The starting design is a 65-residue minibinder of three helices, set against a LysR substrate-binding domain-containing protein from Vibrio.

Target: VDFMLLPHDISQPPTQNKDLVWQTILKDEMVCLMGESNPLTKAPLSIEGYLCARHIGIHDKDLSQPYFEQNLTQQHSKRNMAMRVADFGSAAVMCHHSDYLFTCSKLWAGVAHQAKSLVQRSLPFDYGQVAYSLVWNKASLNDPALRWLQQQLLDACKEFEGCNK

Starting design: SFIEKAFKFLFELIRNNPDFYYIVYILLSLLYRLAKKKNNKEFAEVVKEVLEEVQEKIEKEKFSS

Predicted starting complex, target first:
Amino acid sequence: VDFMLLPHDISQPPTQNKDLVWQTILKDEMVCLMGESNPLTKAPLSIEGYLCARHIGIHDKDLSQPYFEQNLTQQHSKRNMAMRVADFGSAAVMCHHSDYLFTCSKLWAGVAHQAKSLVQRSLPFDYGQVAYSLVWNKASLNDPALRWLQQQLLDACKEFEGCNK
Amino acid sequence: SFIEKAFKFLFELIRNNPDFYYIVYILLSLLYRLAKKKNNKEFAEVVKEVLEEVQEKIEKEKFSS
């Protein structure tokens, strides 16, 4: 049985696979990271500053990025995706030593050691929320232990959101 | 037992999500906090073991990258 955690735009399902079921357990937002020496840190991040900057992307990962780019382009214009790296940690390291921007999960940015000491800014446009959903095989729908664990995860996330907001 | 099955499902979560270890770590940390708050010591210990596994994988990625 596959038991997975998938990020997705809250307005879209986490998967198109009809053999899988899902439940959203955690909500997040996208934020922008930059190095302390980045000139953009001197003021709130504007849409003009965001679009003019050079941006870091992740190779073939992050299910939310296609909808992000479409949404940004529809509201404003394409950003300059000047660099792609293998993972979120590498992106944070590149931010630390450059003028590049990295747009990512607020939850990740708050806990990742690689993001320590990076400056975090809200997105300068209305994107909406990211969801994290548990995804599992339909064939396991009636497993009482899975349903119990799923409820524990949901309860834990609800308590966090109440406390962290 | 529910706890043994929960252990297996939590390990599946780690195994199936190598690109999101940090988010899995957050989720498990929240679960651990809840288990301790509810005084479910057996479940809390299971979650703690899975957390240690995720921490080890995060350390491996740091040295492998």

Every structure and every effect on binding described here is a computer prediction, not a measurement.

The binder's first helix lays F2, F9 and L10 along the target helix spanning P144 to L149. Binder L13, N16 and N17 follow the target strand from F3 to L5, the asparagines hydrogen-bonding to its backbone. The second helix presents I23, I26, L27 and L30 to a largely hydrophobic surface that includes target L5, L107, Y132 and F160, while K37 and K38 form salt bridges to target E159 and D155. The third helix adds F43 beside target W148.

The first mutant, F9L/K62N, leaves predicted affinity about level and is not kept. Leucine at 9 retains target L146 and L149 but no longer reaches F3 or A145. At 62, asparagine gives up target H113 and only grazes the surface. An aromatic ring at 9 appears dispensable here.

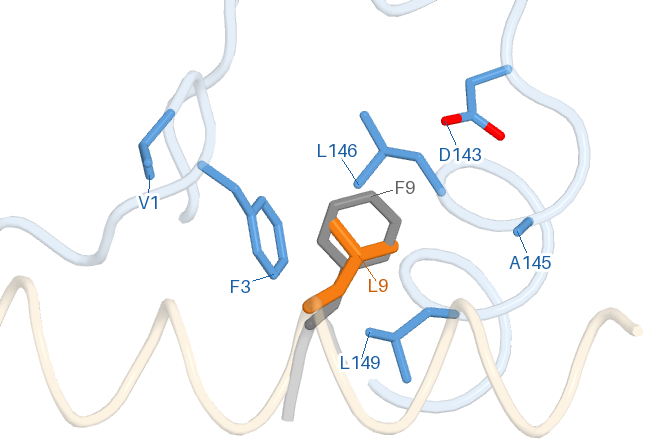
F9L near target F3, L146 and L149, with the old side chain in gray, the new one in orange and target residues in blue. The close-ups each come from a single predicted structure, whose polar contacts are dashed; the text counts only contacts that most of the models share.

With F9H/L27K, predicted affinity falls sharply. No reliable bound arrangement emerges, so new contacts cannot be described. The original F9 lies among target F3, L146 and L149, and L27 among target L5, I25 and L153. Burying a polar ring or a charge in such nonpolar surroundings is probably costly, though either mutation could be responsible.

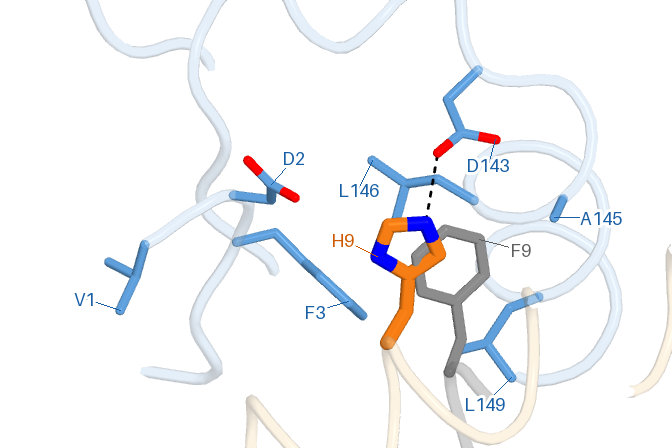
F9H with target F3, A145, L146 and L149.

I23Y/K62E is predicted to diminish binding. Tyrosine at 23 keeps target Y132 but exchanges L5 for F88 and S105, while glutamate at 62 leaves target H113 to hydrogen-bond with Q114. The ring may be too bulky for its site, and the added hydrogen bond does not rescue the pair.

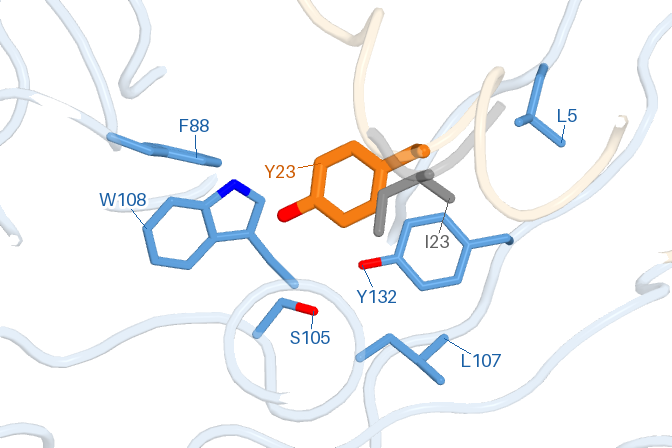
I23Y among target L5, F88, S105 and Y132.

Computed binding goes up with L13M/Y22D, which becomes the best design so far. Methionine touches the same target residues as leucine: F3, M4 and L5. Position 22 trades target W108 for F88. Elsewhere, binder A6 meets target W148, and binder E12 hydrogen-bonds to the backbone of target D2. A flexible methionine or the removal of a large ring may let the first helix settle closer.

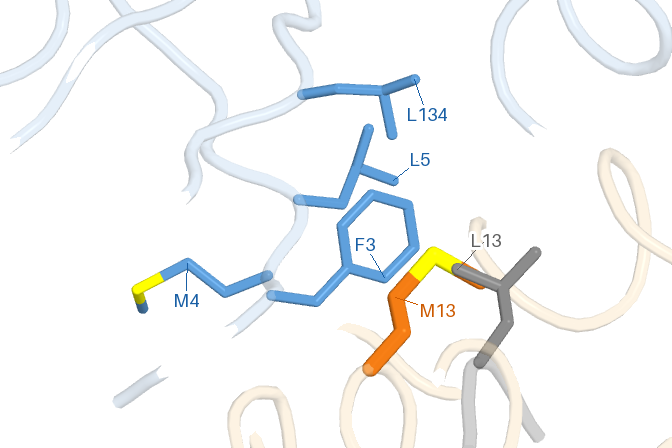
L13M beside target F3, M4 and L5.

On this new background, F20L/I23N lowers predicted affinity. Leucine at 20 preserves contact with target P7 and L63, and asparagine at 23 stays against target Y132, adding a hydrogen bond. The contacts do not readily explain the decline, although both mutations reduce the nonpolar surface available for burial.

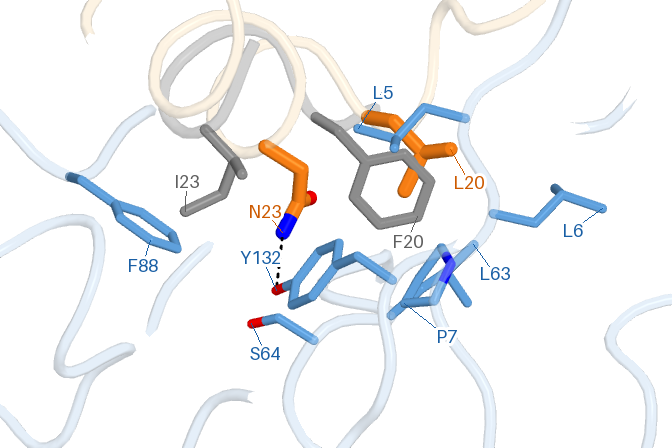
F20L and I23N with target P7, L63 and Y132.

F9M/L30F sends computed binding down. Methionine at 9 covers much the same patch as phenylalanine, exchanging target D143 for L149. Position 30, previously touching only target F160, now spreads over A156, C157 and E161 as well. Wider contact need not mean better fit: the ring may crowd this target helix, though the methionine could also contribute.

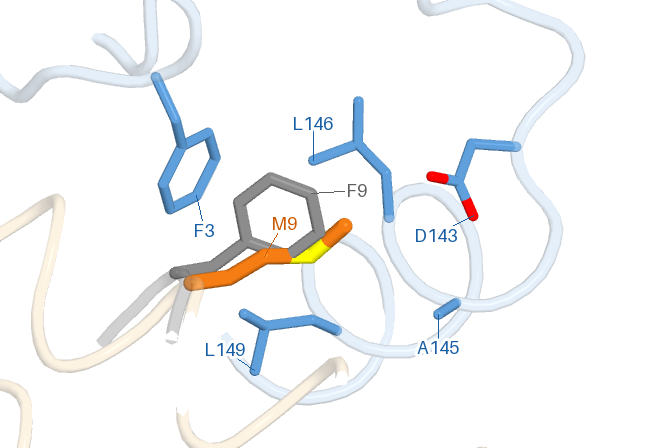
F9M among target F3, A145, L146 and L149.

Predicted affinity also falls for L10Y/I58D. Leucine at 10 rests against target L149, whereas tyrosine reaches target F3, A145 and L146 and hydrogen-bonds to D143. The binder shifts, and its F9 loses several of those same partners, suggesting that the tyrosine displaces its neighbor. Aspartate at 58 loses the isoleucine's contact with target D87, plausibly through charge repulsion.

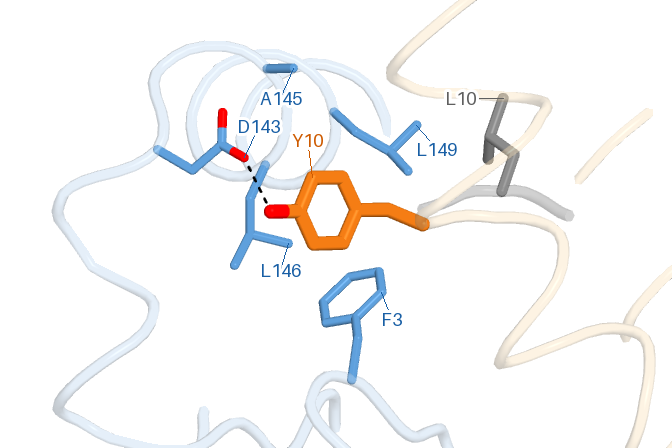
L10Y with target F3, D143, L146 and L149.

D19Q/L27T is predicted to diminish binding. Glutamine at 19 only brushes target L63, which the aspartate contacts. Threonine at 27 holds target L5 but falls short of I25 and L153, and binder D22 loses target F88. Taken with the earlier lysine mutant, this suggests that 27 needs a hydrophobic side chain long enough to span its site.

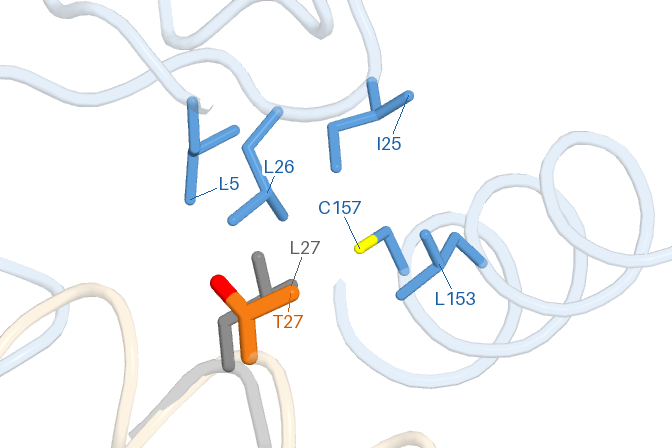
L27T near target L5, I25 and L153.

For I23M/L31F, computed binding goes down. Methionine at 23 extends beyond target Y132 to F88, S105, L107 and W108. Phenylalanine at 31 keeps target L153 but trades Q152 for A156 and C157. Meanwhile binder I3 loses target W148, and binder N17 no longer nestles against target L5. The longer side chains may gain local contact at the expense of the overall seating.

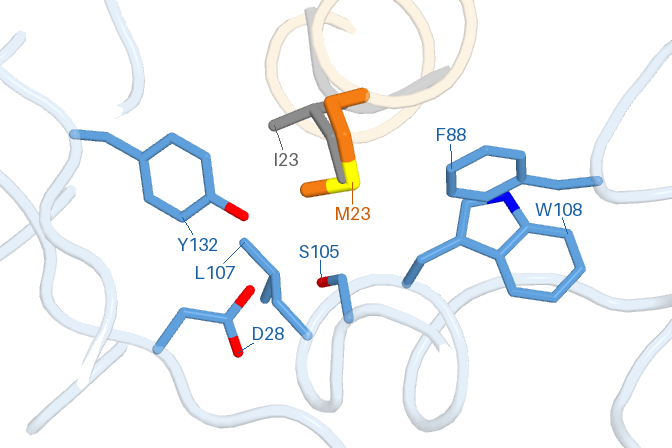
I23M among target F88, L107, W108 and Y132.

I26A/L34Y is predicted to boost binding, and both mutations join L13M/Y22D in the best design so far. Alanine at 26 still meets target L107 and W108 but releases V111, which binder S29 and L30 take up. Tyrosine at 34 retains the leucine's partners, target Q152, D155 and A156, adds E159 and hydrogen-bonds to D155, while binder K38 loses its salt bridge there. Trimming the middle of the helix may bring it closer, and tyrosine seems suited to the acidic edge, offering both a flat surface and a hydrogen-bond donor.

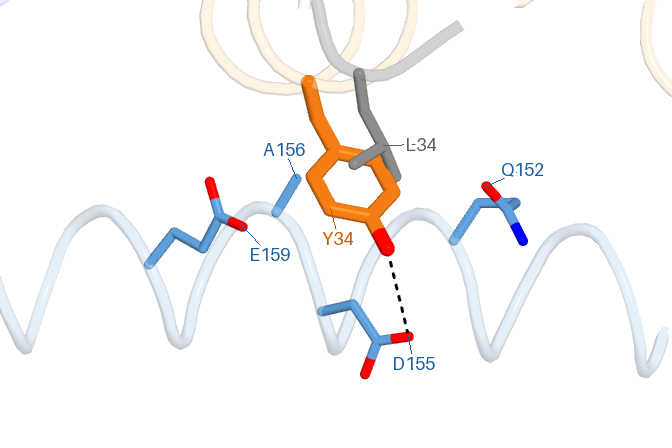
L34Y beside target Q152, D155, A156 and E159.

F2R/D19N makes little difference to predicted affinity and is set aside. Arginine at 2 loses target P144 but keeps A145 and W148, perhaps because its long side chain can lie along the tryptophan as a ring does. Asparagine at 19 touches target L63, where aspartate merely skims target K61.

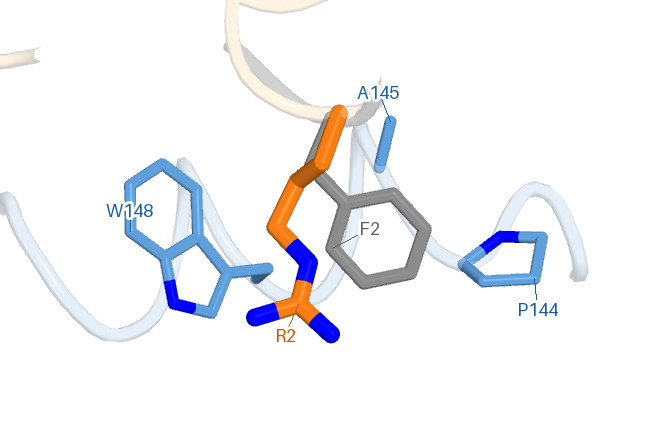
F2R with target P144, A145 and W148.

Predicted affinity rises with N17S/L30V, and this pair is carried forward too. Serine at 17 preserves the hydrogen bond to the backbone of target L5 with less bulk, and binder V24 now reaches that leucine. Valine at 30 gives up target L107, V111 and C157, keeps F160 and gains A156. A compact residue at 30 may fit better, in keeping with the phenylalanine mutant, but neither mutation is tested alone.

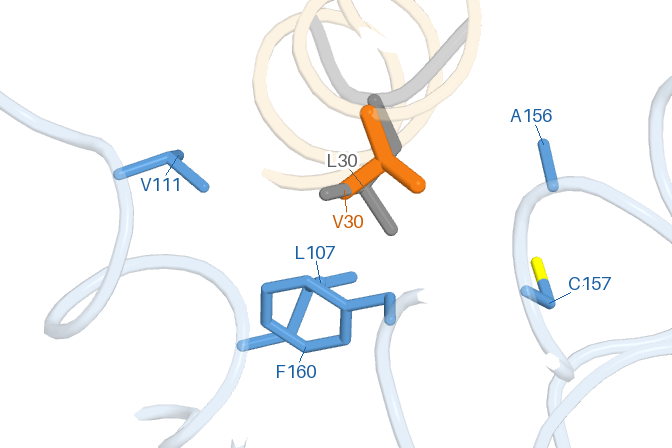
L30V among target L107, V111, A156 and F160.

Computed binding holds steady with F20Y/I23D, so the best design so far stands. Tyrosine at 20 keeps target P7 and S64 while swapping L63 for L6. Aspartate at 23 loses target S64 and F88 but hydrogen-bonds to Y132. Position 23 can thus accept a small polar group, at least beside an aromatic residue at 20, which cautions against blaming polarity alone for the F20L/I23N result.

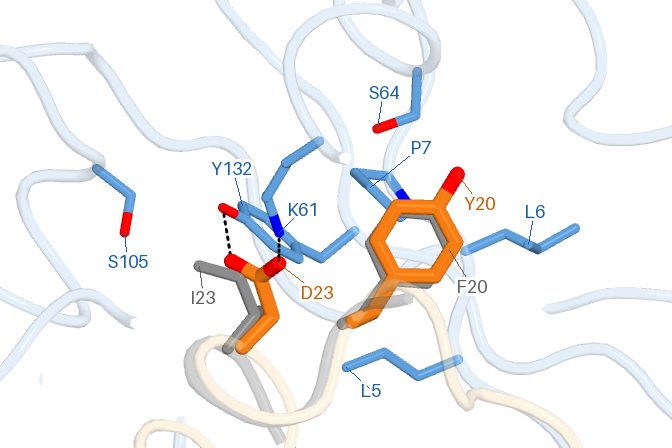
F20Y and I23D with target L6, P7, S64 and Y132.

D22W/I23Y brings a steep fall in predicted affinity. Aspartate at 22, despite lying near target D87, hydrogen-bonds to the backbone of target F88; tryptophan loses that bond and contacts only D87. Tyrosine at 23 also loses target F88, though it gains a hydrogen bond to target S64. Two adjacent large rings probably overfill this region, and both mutants containing I23Y fare poorly.

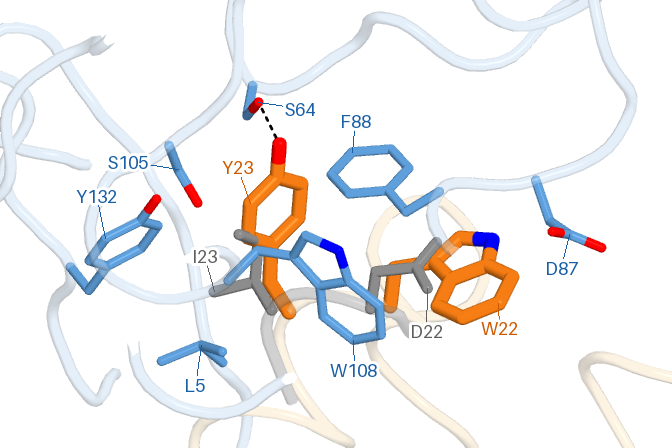
D22W and I23Y near target S64, D87, F88 and Y132.

S29T/S65N leaves computed binding essentially unchanged and is not adopted. Threonine meets target V111 just as serine does, so its extra methyl group seems to add little. The binder's terminal residue moves from a glancing contact with target A86 to lie against target H59.

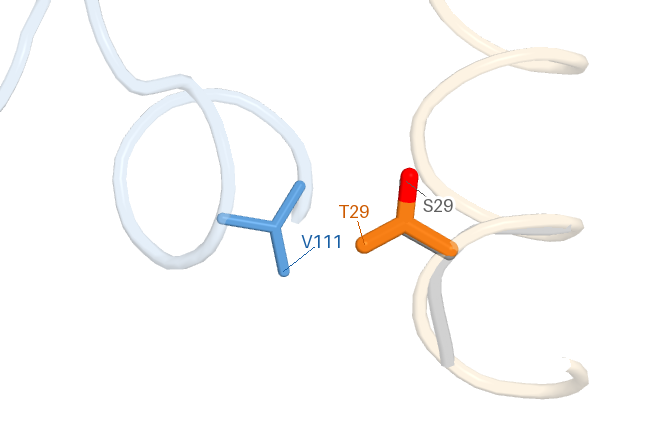
S29T beside target V111.

With M13F/N40F, predicted affinity stays about the same, and neither mutation is retained. Phenylalanine at 13 keeps target F3, M4 and L5 and adds L134, but binder A6 loses target W148 and L149, and binder F9 loses target F3. These changes may cancel. Position 40 scarcely reaches the target with either side chain.

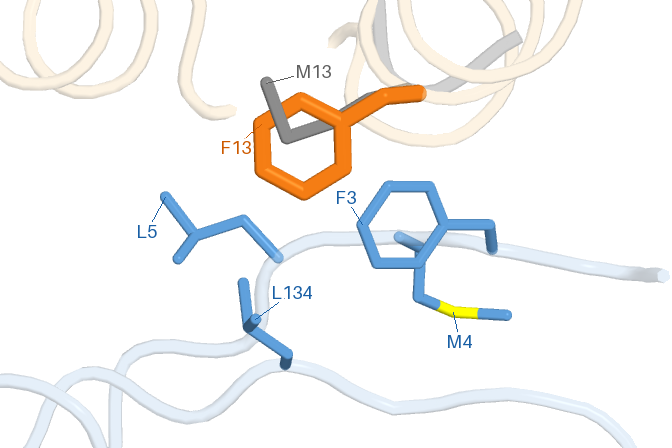
M13F with target F3, M4, L5 and L134.

F2L/F9W is predicted neither to boost nor to diminish binding appreciably, and is left out. Leucine at 2, like arginine before it, keeps target A145 and W148 without P144. Tryptophan at 9 loses target L149, extends to target D2 and S140, and hydrogen-bonds to D143. It may simply exchange hydrophobic contact for polar contact of similar worth.

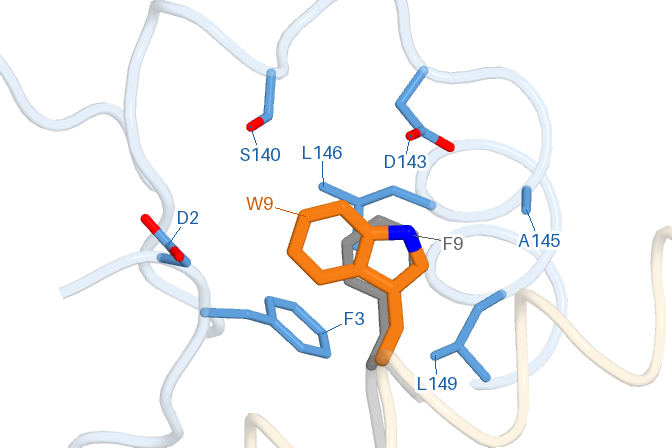
F9W among target D2, F3, S140, D143 and L149.

The best design overall carries L13M/N17S/Y22D/I26A/L30V/L34Y. Its predicted binding is far better than that of the starting design, and its interface is modelled with confidence.

Final design: SFIEKAFKFLFEMIRNSPDFYDIVYALLSVLYRYAKKKNNKEFAEVVKEVLEEVQEKIEKEKFSS

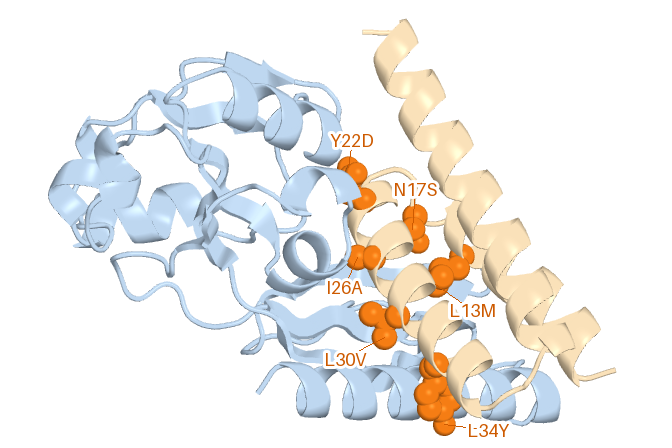
The final complex, with the target in pale blue, the binder in pale orange and the side chains that differ from the start as orange spheres.

Against this target, the predictions favor a hydrophobic face of moderate bulk, bordered by hydrogen bonds. On the first helix, binder F9, L10 and M13 cover the target's F3 to L5 strand and the helix around L149, while N16 and S17 bond to the strand's backbone. Binder position 9 tolerates leucine or tryptophan, 13 accepts several sizeable hydrophobic side chains, and 2 is permissive. On the second helix, the favored pattern is aspartate at 22 against the backbone of target F88, a compact residue at 23, leucines at 27 and 31, small nonpolar residues at 26 and 30, and tyrosine at 34 beside target D155 and E159.

The predictions disfavor large rings at binder positions 10, 22, 23, 30 and 31, and short polar or charged side chains at 27. Because the mutations come in pairs, each of these preferences remains an inference. Across the series, extra contacts or hydrogen bonds alone are a poor guide to predicted affinity, which seems to depend more on whether each side chain lets its neighbors sit well.